Mutational analysis of a nanobody designed against a carrier domain-containing protein

The target was a carrier domain-containing protein from Gammaproteobacteria.

Target sequence: MCFKAGNDELDTVKNLMLMALRAAIAQALDVEMDELEPEQRLVEDLAMDADKRAELVELIADTFDGLTLDLDALETIGQIYEAVVLEEFRDLEAQAAATGELAA

Starting nanobody, numbered sequentially along the chain: EVQLVESGGGLVQPGGSLRLSCTTSTSDISFYIMGWYRQAPGKQRELVASISYSGLIKYADSMKGRFTISRDNARNTVFLEMNNLTTEDTAVYYCNALDLDPSFFLYDYWGQGTQVTVSS

All structures and binding effects described here were computed, and none was measured.

The first variant, K58W in CDR2, was predicted to strengthen binding. K58 had rested against target L86 and formed a salt bridge with E87. Tryptophan gave up that bridge but kept L86, extended over R90 and A94, and hydrogen-bonded to D91. The pose shifted, with binder I33 taking over from L56 against target L86, Y37 bonding to target E93, and S54 meeting target Q79. A broad ring probably covered this helical surface better than a flexible lysine. The variant became the current lead.

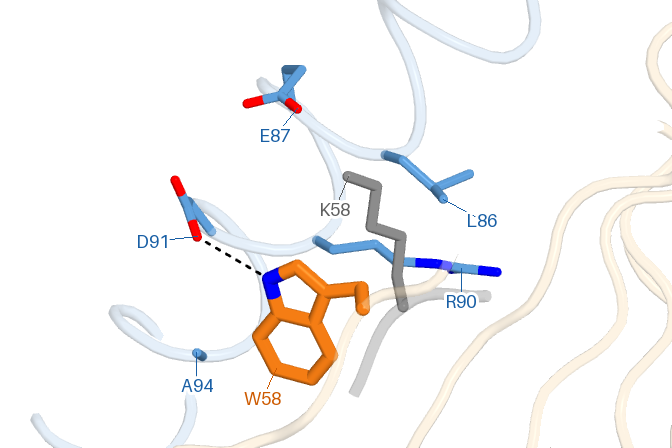
K58W beside target L86, E87, R90, D91 and A94, with the old side chain in gray, the new one in orange and target residues in blue. These views use one predicted model apiece and draw its polar contacts as dashes; the text counts only contacts that most of the models share.

S50W, also in CDR2, ranked far lower than the current lead. S50 had lain against target R90 and hydrogen-bonded to it, whereas the tryptophan variant yielded no reliable model of the complex. The site may have been too cramped for so large a ring, and the mutation was dropped.

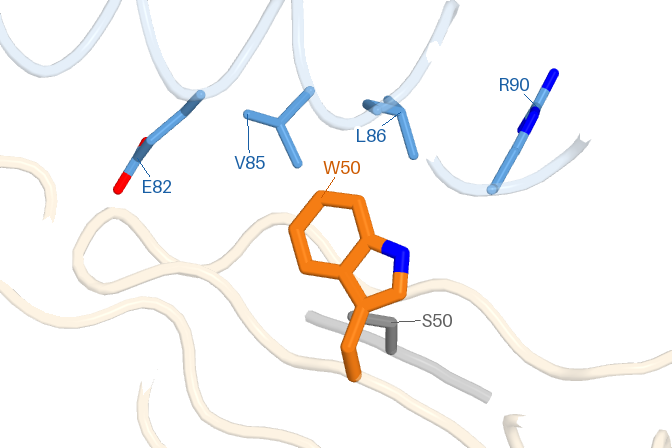
S50W with target E82, V85, L86 and R90.

Predicted binding weakened sharply with W58E. Tryptophan had covered target L86, R90 and A94 and bonded to D91, but with glutamate the nanobody could not be placed with confidence. Glutamate offered little nonpolar surface and would have brought negative charge near target E87 and D91, which may explain why it fared poorly where lysine and tryptophan were accommodated. W58 was retained.

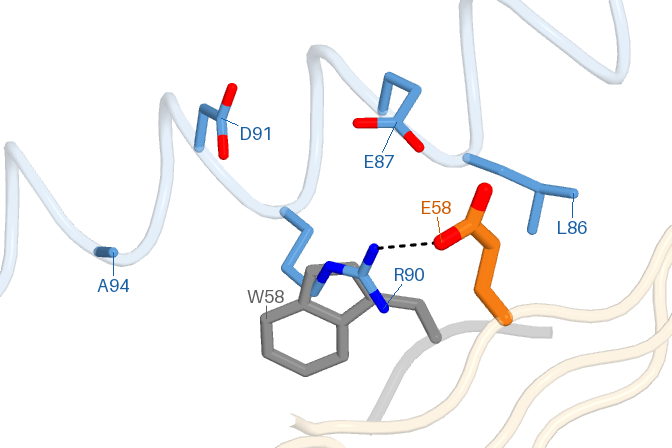
W58E with target L86, E87, R90, D91 and A94.

Y32L, in CDR1, ranked far higher. Tyrosine had made no consistent contact with the target, while leucine settled against helical residues Y81, E82 and V85. As the pose adjusted, binder L100 reached target P38 and S103 formed a backbone hydrogen bond with target R22, although I33 left E82 and W58 lost D91 and A94. The compact, nonpolar leucine seemed to fit a patch that tyrosine could not use. Y32L joined K58W in the current lead.

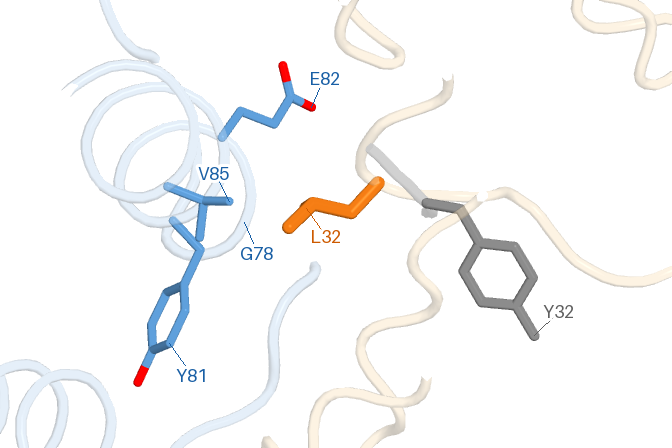
Y32L with target G78, Y81, E82 and V85.

At the same position, L32E was predicted to weaken binding greatly. Glutamate touched only target E82, giving up Y81 and V85, and in the shifted pose binder L100 left target P38. Replacing nonpolar contact with a carboxylate beside another acid was probably costly, so leucine stayed.

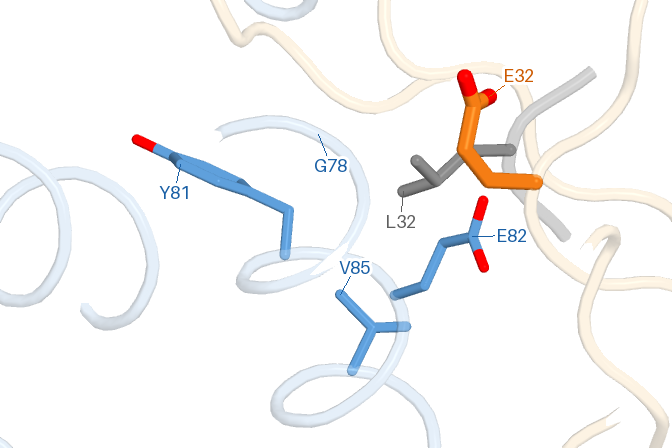
L32E with target G78, Y81, E82 and V85.

The CDR2 mutation Y53F left the ranking essentially unchanged. Both rings only grazed target E82, suggesting that the tyrosine hydroxyl contributed little. The current lead kept Y53.

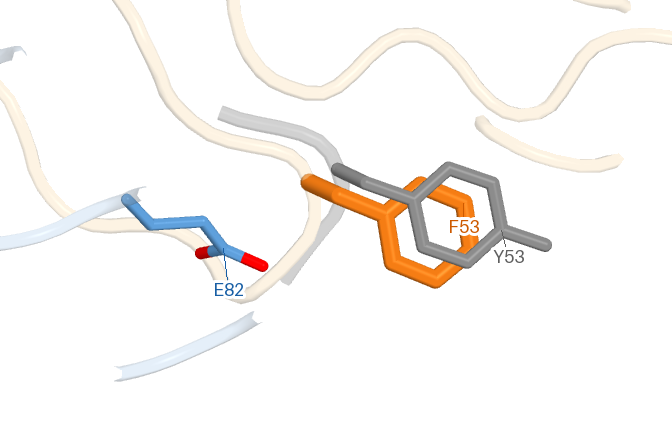
Y53F with target E82.

D101N, in CDR3, ranked lower and was not kept. Aspartate and asparagine alike made only marginal contact with target P38, but the pose moved. Binder L32 lost target Y81 and E82, and L100 lost P38. In exchange, F31 met P38, I33 met E82, and Y53 formed a backbone hydrogen bond with E82. The cost may therefore have been indirect, arising from the displacement of L32 and L100.

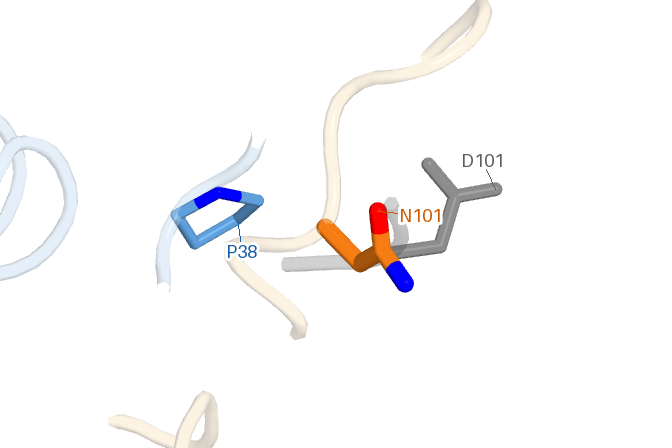
D101N with target P38.

Further along CDR3, S103T made no appreciable difference to predicted binding. Either residue formed a backbone hydrogen bond with target R22, an interaction apparently indifferent to the extra methyl group. S103 remained in place.

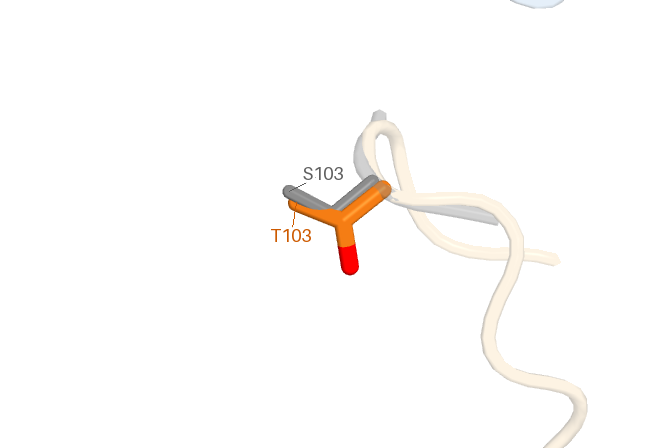
S103T, with no target residue near enough to be drawn.

D99Y, also in CDR3, was predicted to strengthen binding. Neither residue contacted the target persistently. The pose shifted so that binder L100 lost target P38 and D108 came near the like charges of target D11 and E93, and these changes did not explain the gain. An effect on loop shape, or the removal of a negative charge facing an acidic target, was possible but unproven. The current lead now carried Y32L, K58W and D99Y.

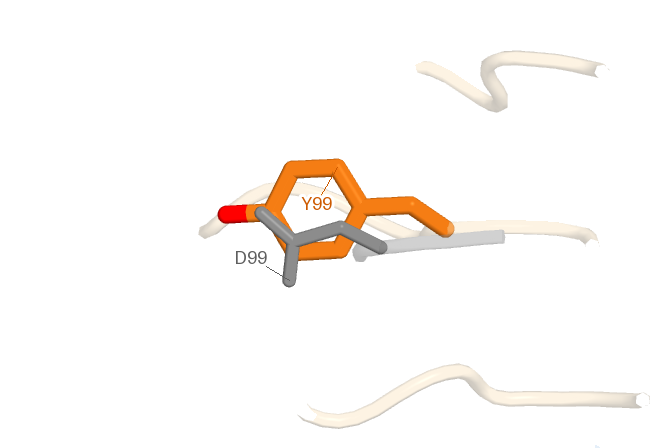
D99Y, with no target residue within drawing range.

S52K, in CDR2, ranked far below this lead. Serine had sat against target E82 and hydrogen-bonded to it, and the lysine variant gave no dependable binding pose. Although lysine could in principle pair with glutamate, its long side chain probably did not fit where the small hydroxyl had. It was discarded.

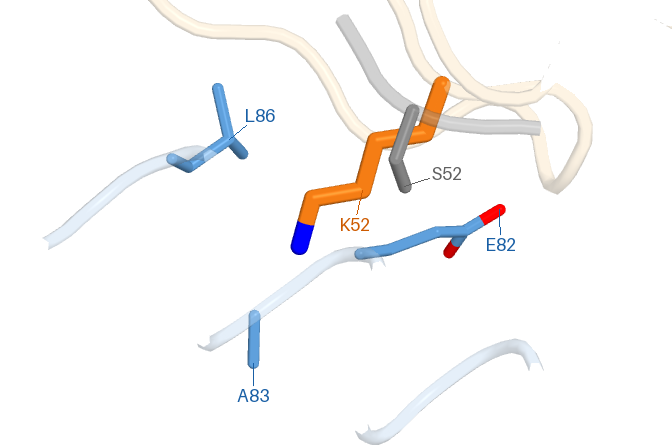
S52K with target E82, A83 and L86.

Removing a CDR3 side chain through F105G was predicted to weaken binding. Phenylalanine had leaned on helical target residue N15, whereas glycine made no lasting contact. Binder W58 also lost target R90, and new hydrogen bonds from Y37 to target R90 and E93 and from S50 to R90 did not compensate. Lost packing and a more flexible loop may both have contributed, and F105 was kept.

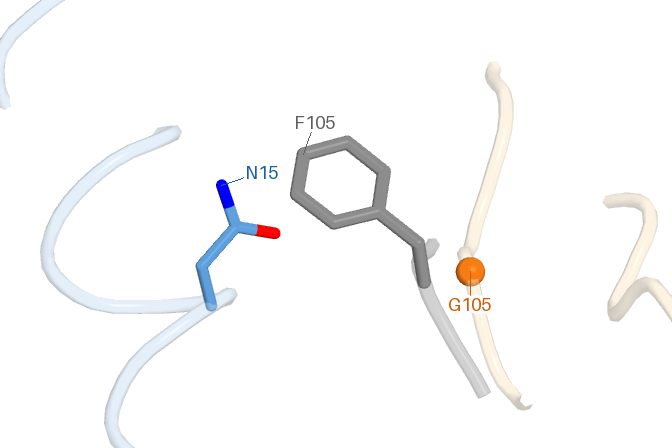
F105G with target N15.

The neighboring mutation F104Y also ranked lower. F104 had nestled among target R22, I77 and Y81 and the loop residues L36, E37 and P38. Tyrosine kept R22, P38 and Y81 and hydrogen-bonded to E37 and the L36 backbone, but no longer packed against L36, E37 or I77. Binder S103 lost its bond to R22, while L106 gained contact with target K14. The pocket appeared to prefer a snug, nonpolar ring to added hydrogen bonds, so phenylalanine stayed.

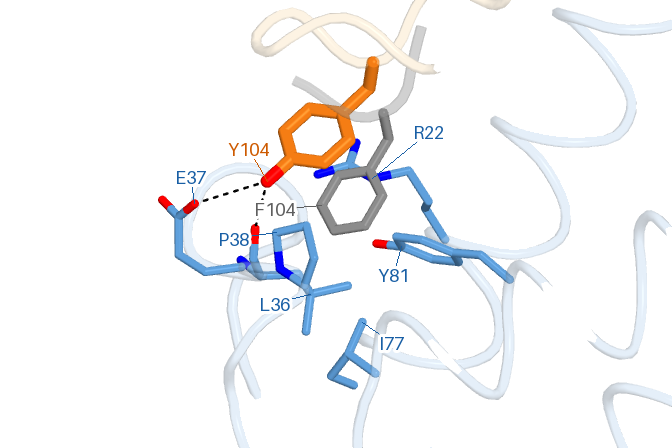
F104Y with target R22, L36, E37, P38, I77 and Y81.

A large drop in predicted binding followed L100V in CDR3. Leucine had packed against target Y81, but valine merely brushed Y81 and L18. The shorter side chain probably lacked the reach to fill this site, and it was not adopted.

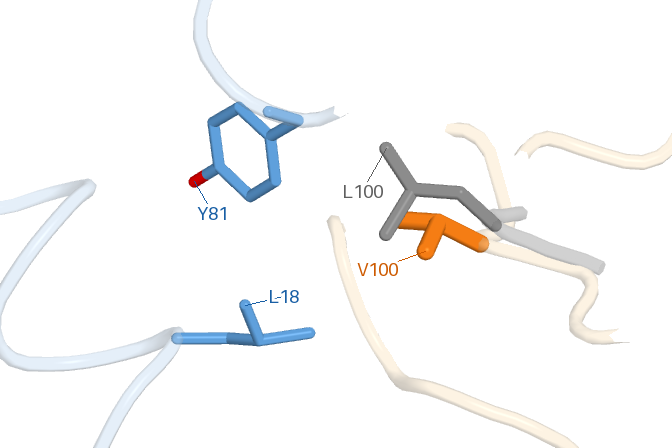
L100V with target L18 and Y81.

S52N ranked much lower than the current lead. Asparagine still touched target E82 but lost the hydrogen bond that serine had made. Binder S54 also lost its backbone bond to E82 and its contact with target Q79, and L32 parted from Y81. As with lysine, a larger residue seemed to disrupt the close fit around E82. S52 was retained.

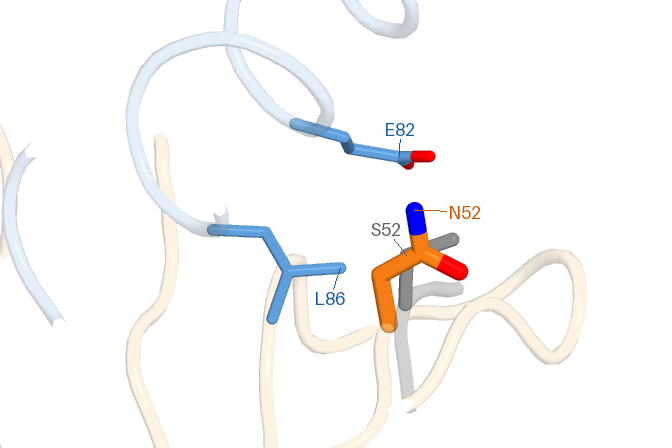
S52N with target E82 and L86.

L100K was predicted to weaken binding substantially. Lysine preserved the contact with target Y81 and added L18, and binder L106 reached target K14. However, S103 lost its bond to target R22, and F104 withdrew from target L36 and E37. Taken with valine, this suggested that the site needed both the shape and the nonpolar character of leucine, which was kept.

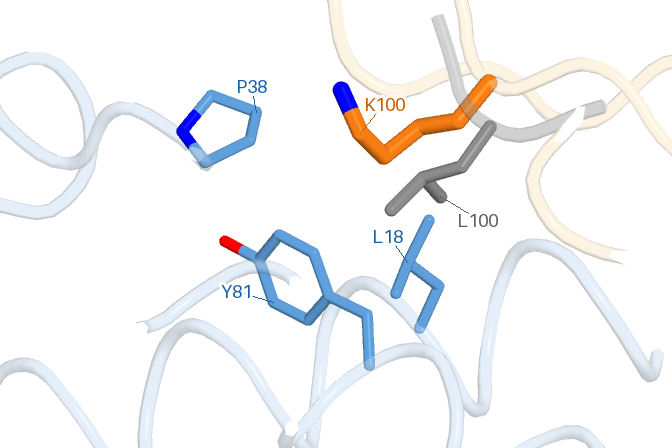
L100K with target L18, P38 and Y81.

With F105W, the ranking stayed about level. Tryptophan lay against target N15 as phenylalanine had. Given the result for glycine, a ring seemed useful here, but a larger one added nothing evident, and the current lead was unchanged.

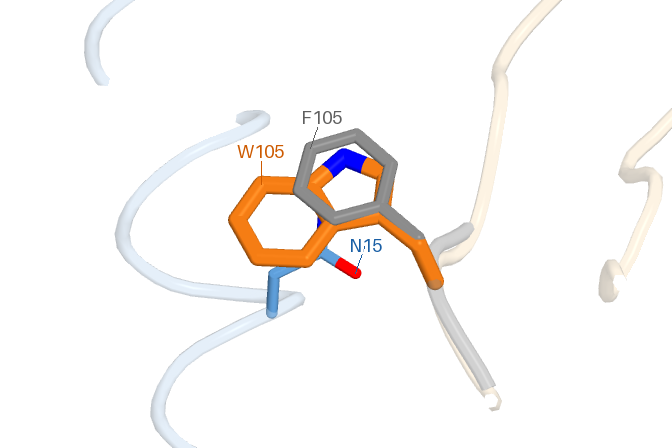
F105W with target N15.

The best design overall carried Y32L, K58W and D99Y. It ranked far higher than the starting nanobody, and its interface was predicted with confidence.

Final sequence: EVQLVESGGGLVQPGGSLRLSCTTSTSDISFLIMGWYRQAPGKQRELVASISYSGLIWYADSMKGRFTISRDNARNTVFLEMNNLTTEDTAVYYCNALYLDPSFFLYDYWGQGTQVTVSS

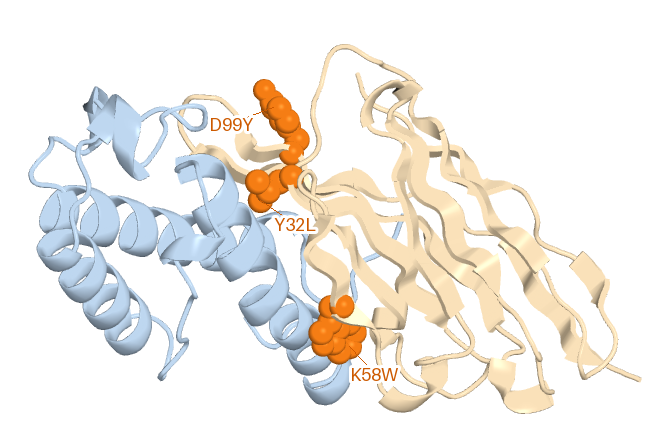
The whole final complex, with the target in pale blue, the nanobody in pale orange and side chains that differ from the start as orange spheres.

For this target, the predictions favored nonpolar coverage of the helical surface from Y81 to R90, together with close hydrogen bonding to E82. On the binder, this meant leucine at 32 against target Y81, E82 and V85, tryptophan at 58 over L86 and R90, and a small serine at 52, which bonded to E82 alongside S54. In CDR3 they favored leucine at 100 against target Y81, phenylalanine at 104 in the pocket between R22, Y81 and the L36 to P38 loop, and an aromatic ring at 105 against N15. Tyrosine at 99 and aspartate at 101 were preferred despite little or no direct contact, while positions 53 and 103 tolerated conservative changes. The predictions disfavored glutamate at 32 or 58, tryptophan at 50, larger residues at 52, a shorter or charged side chain at 100, an added hydroxyl at 104 and glycine at 105.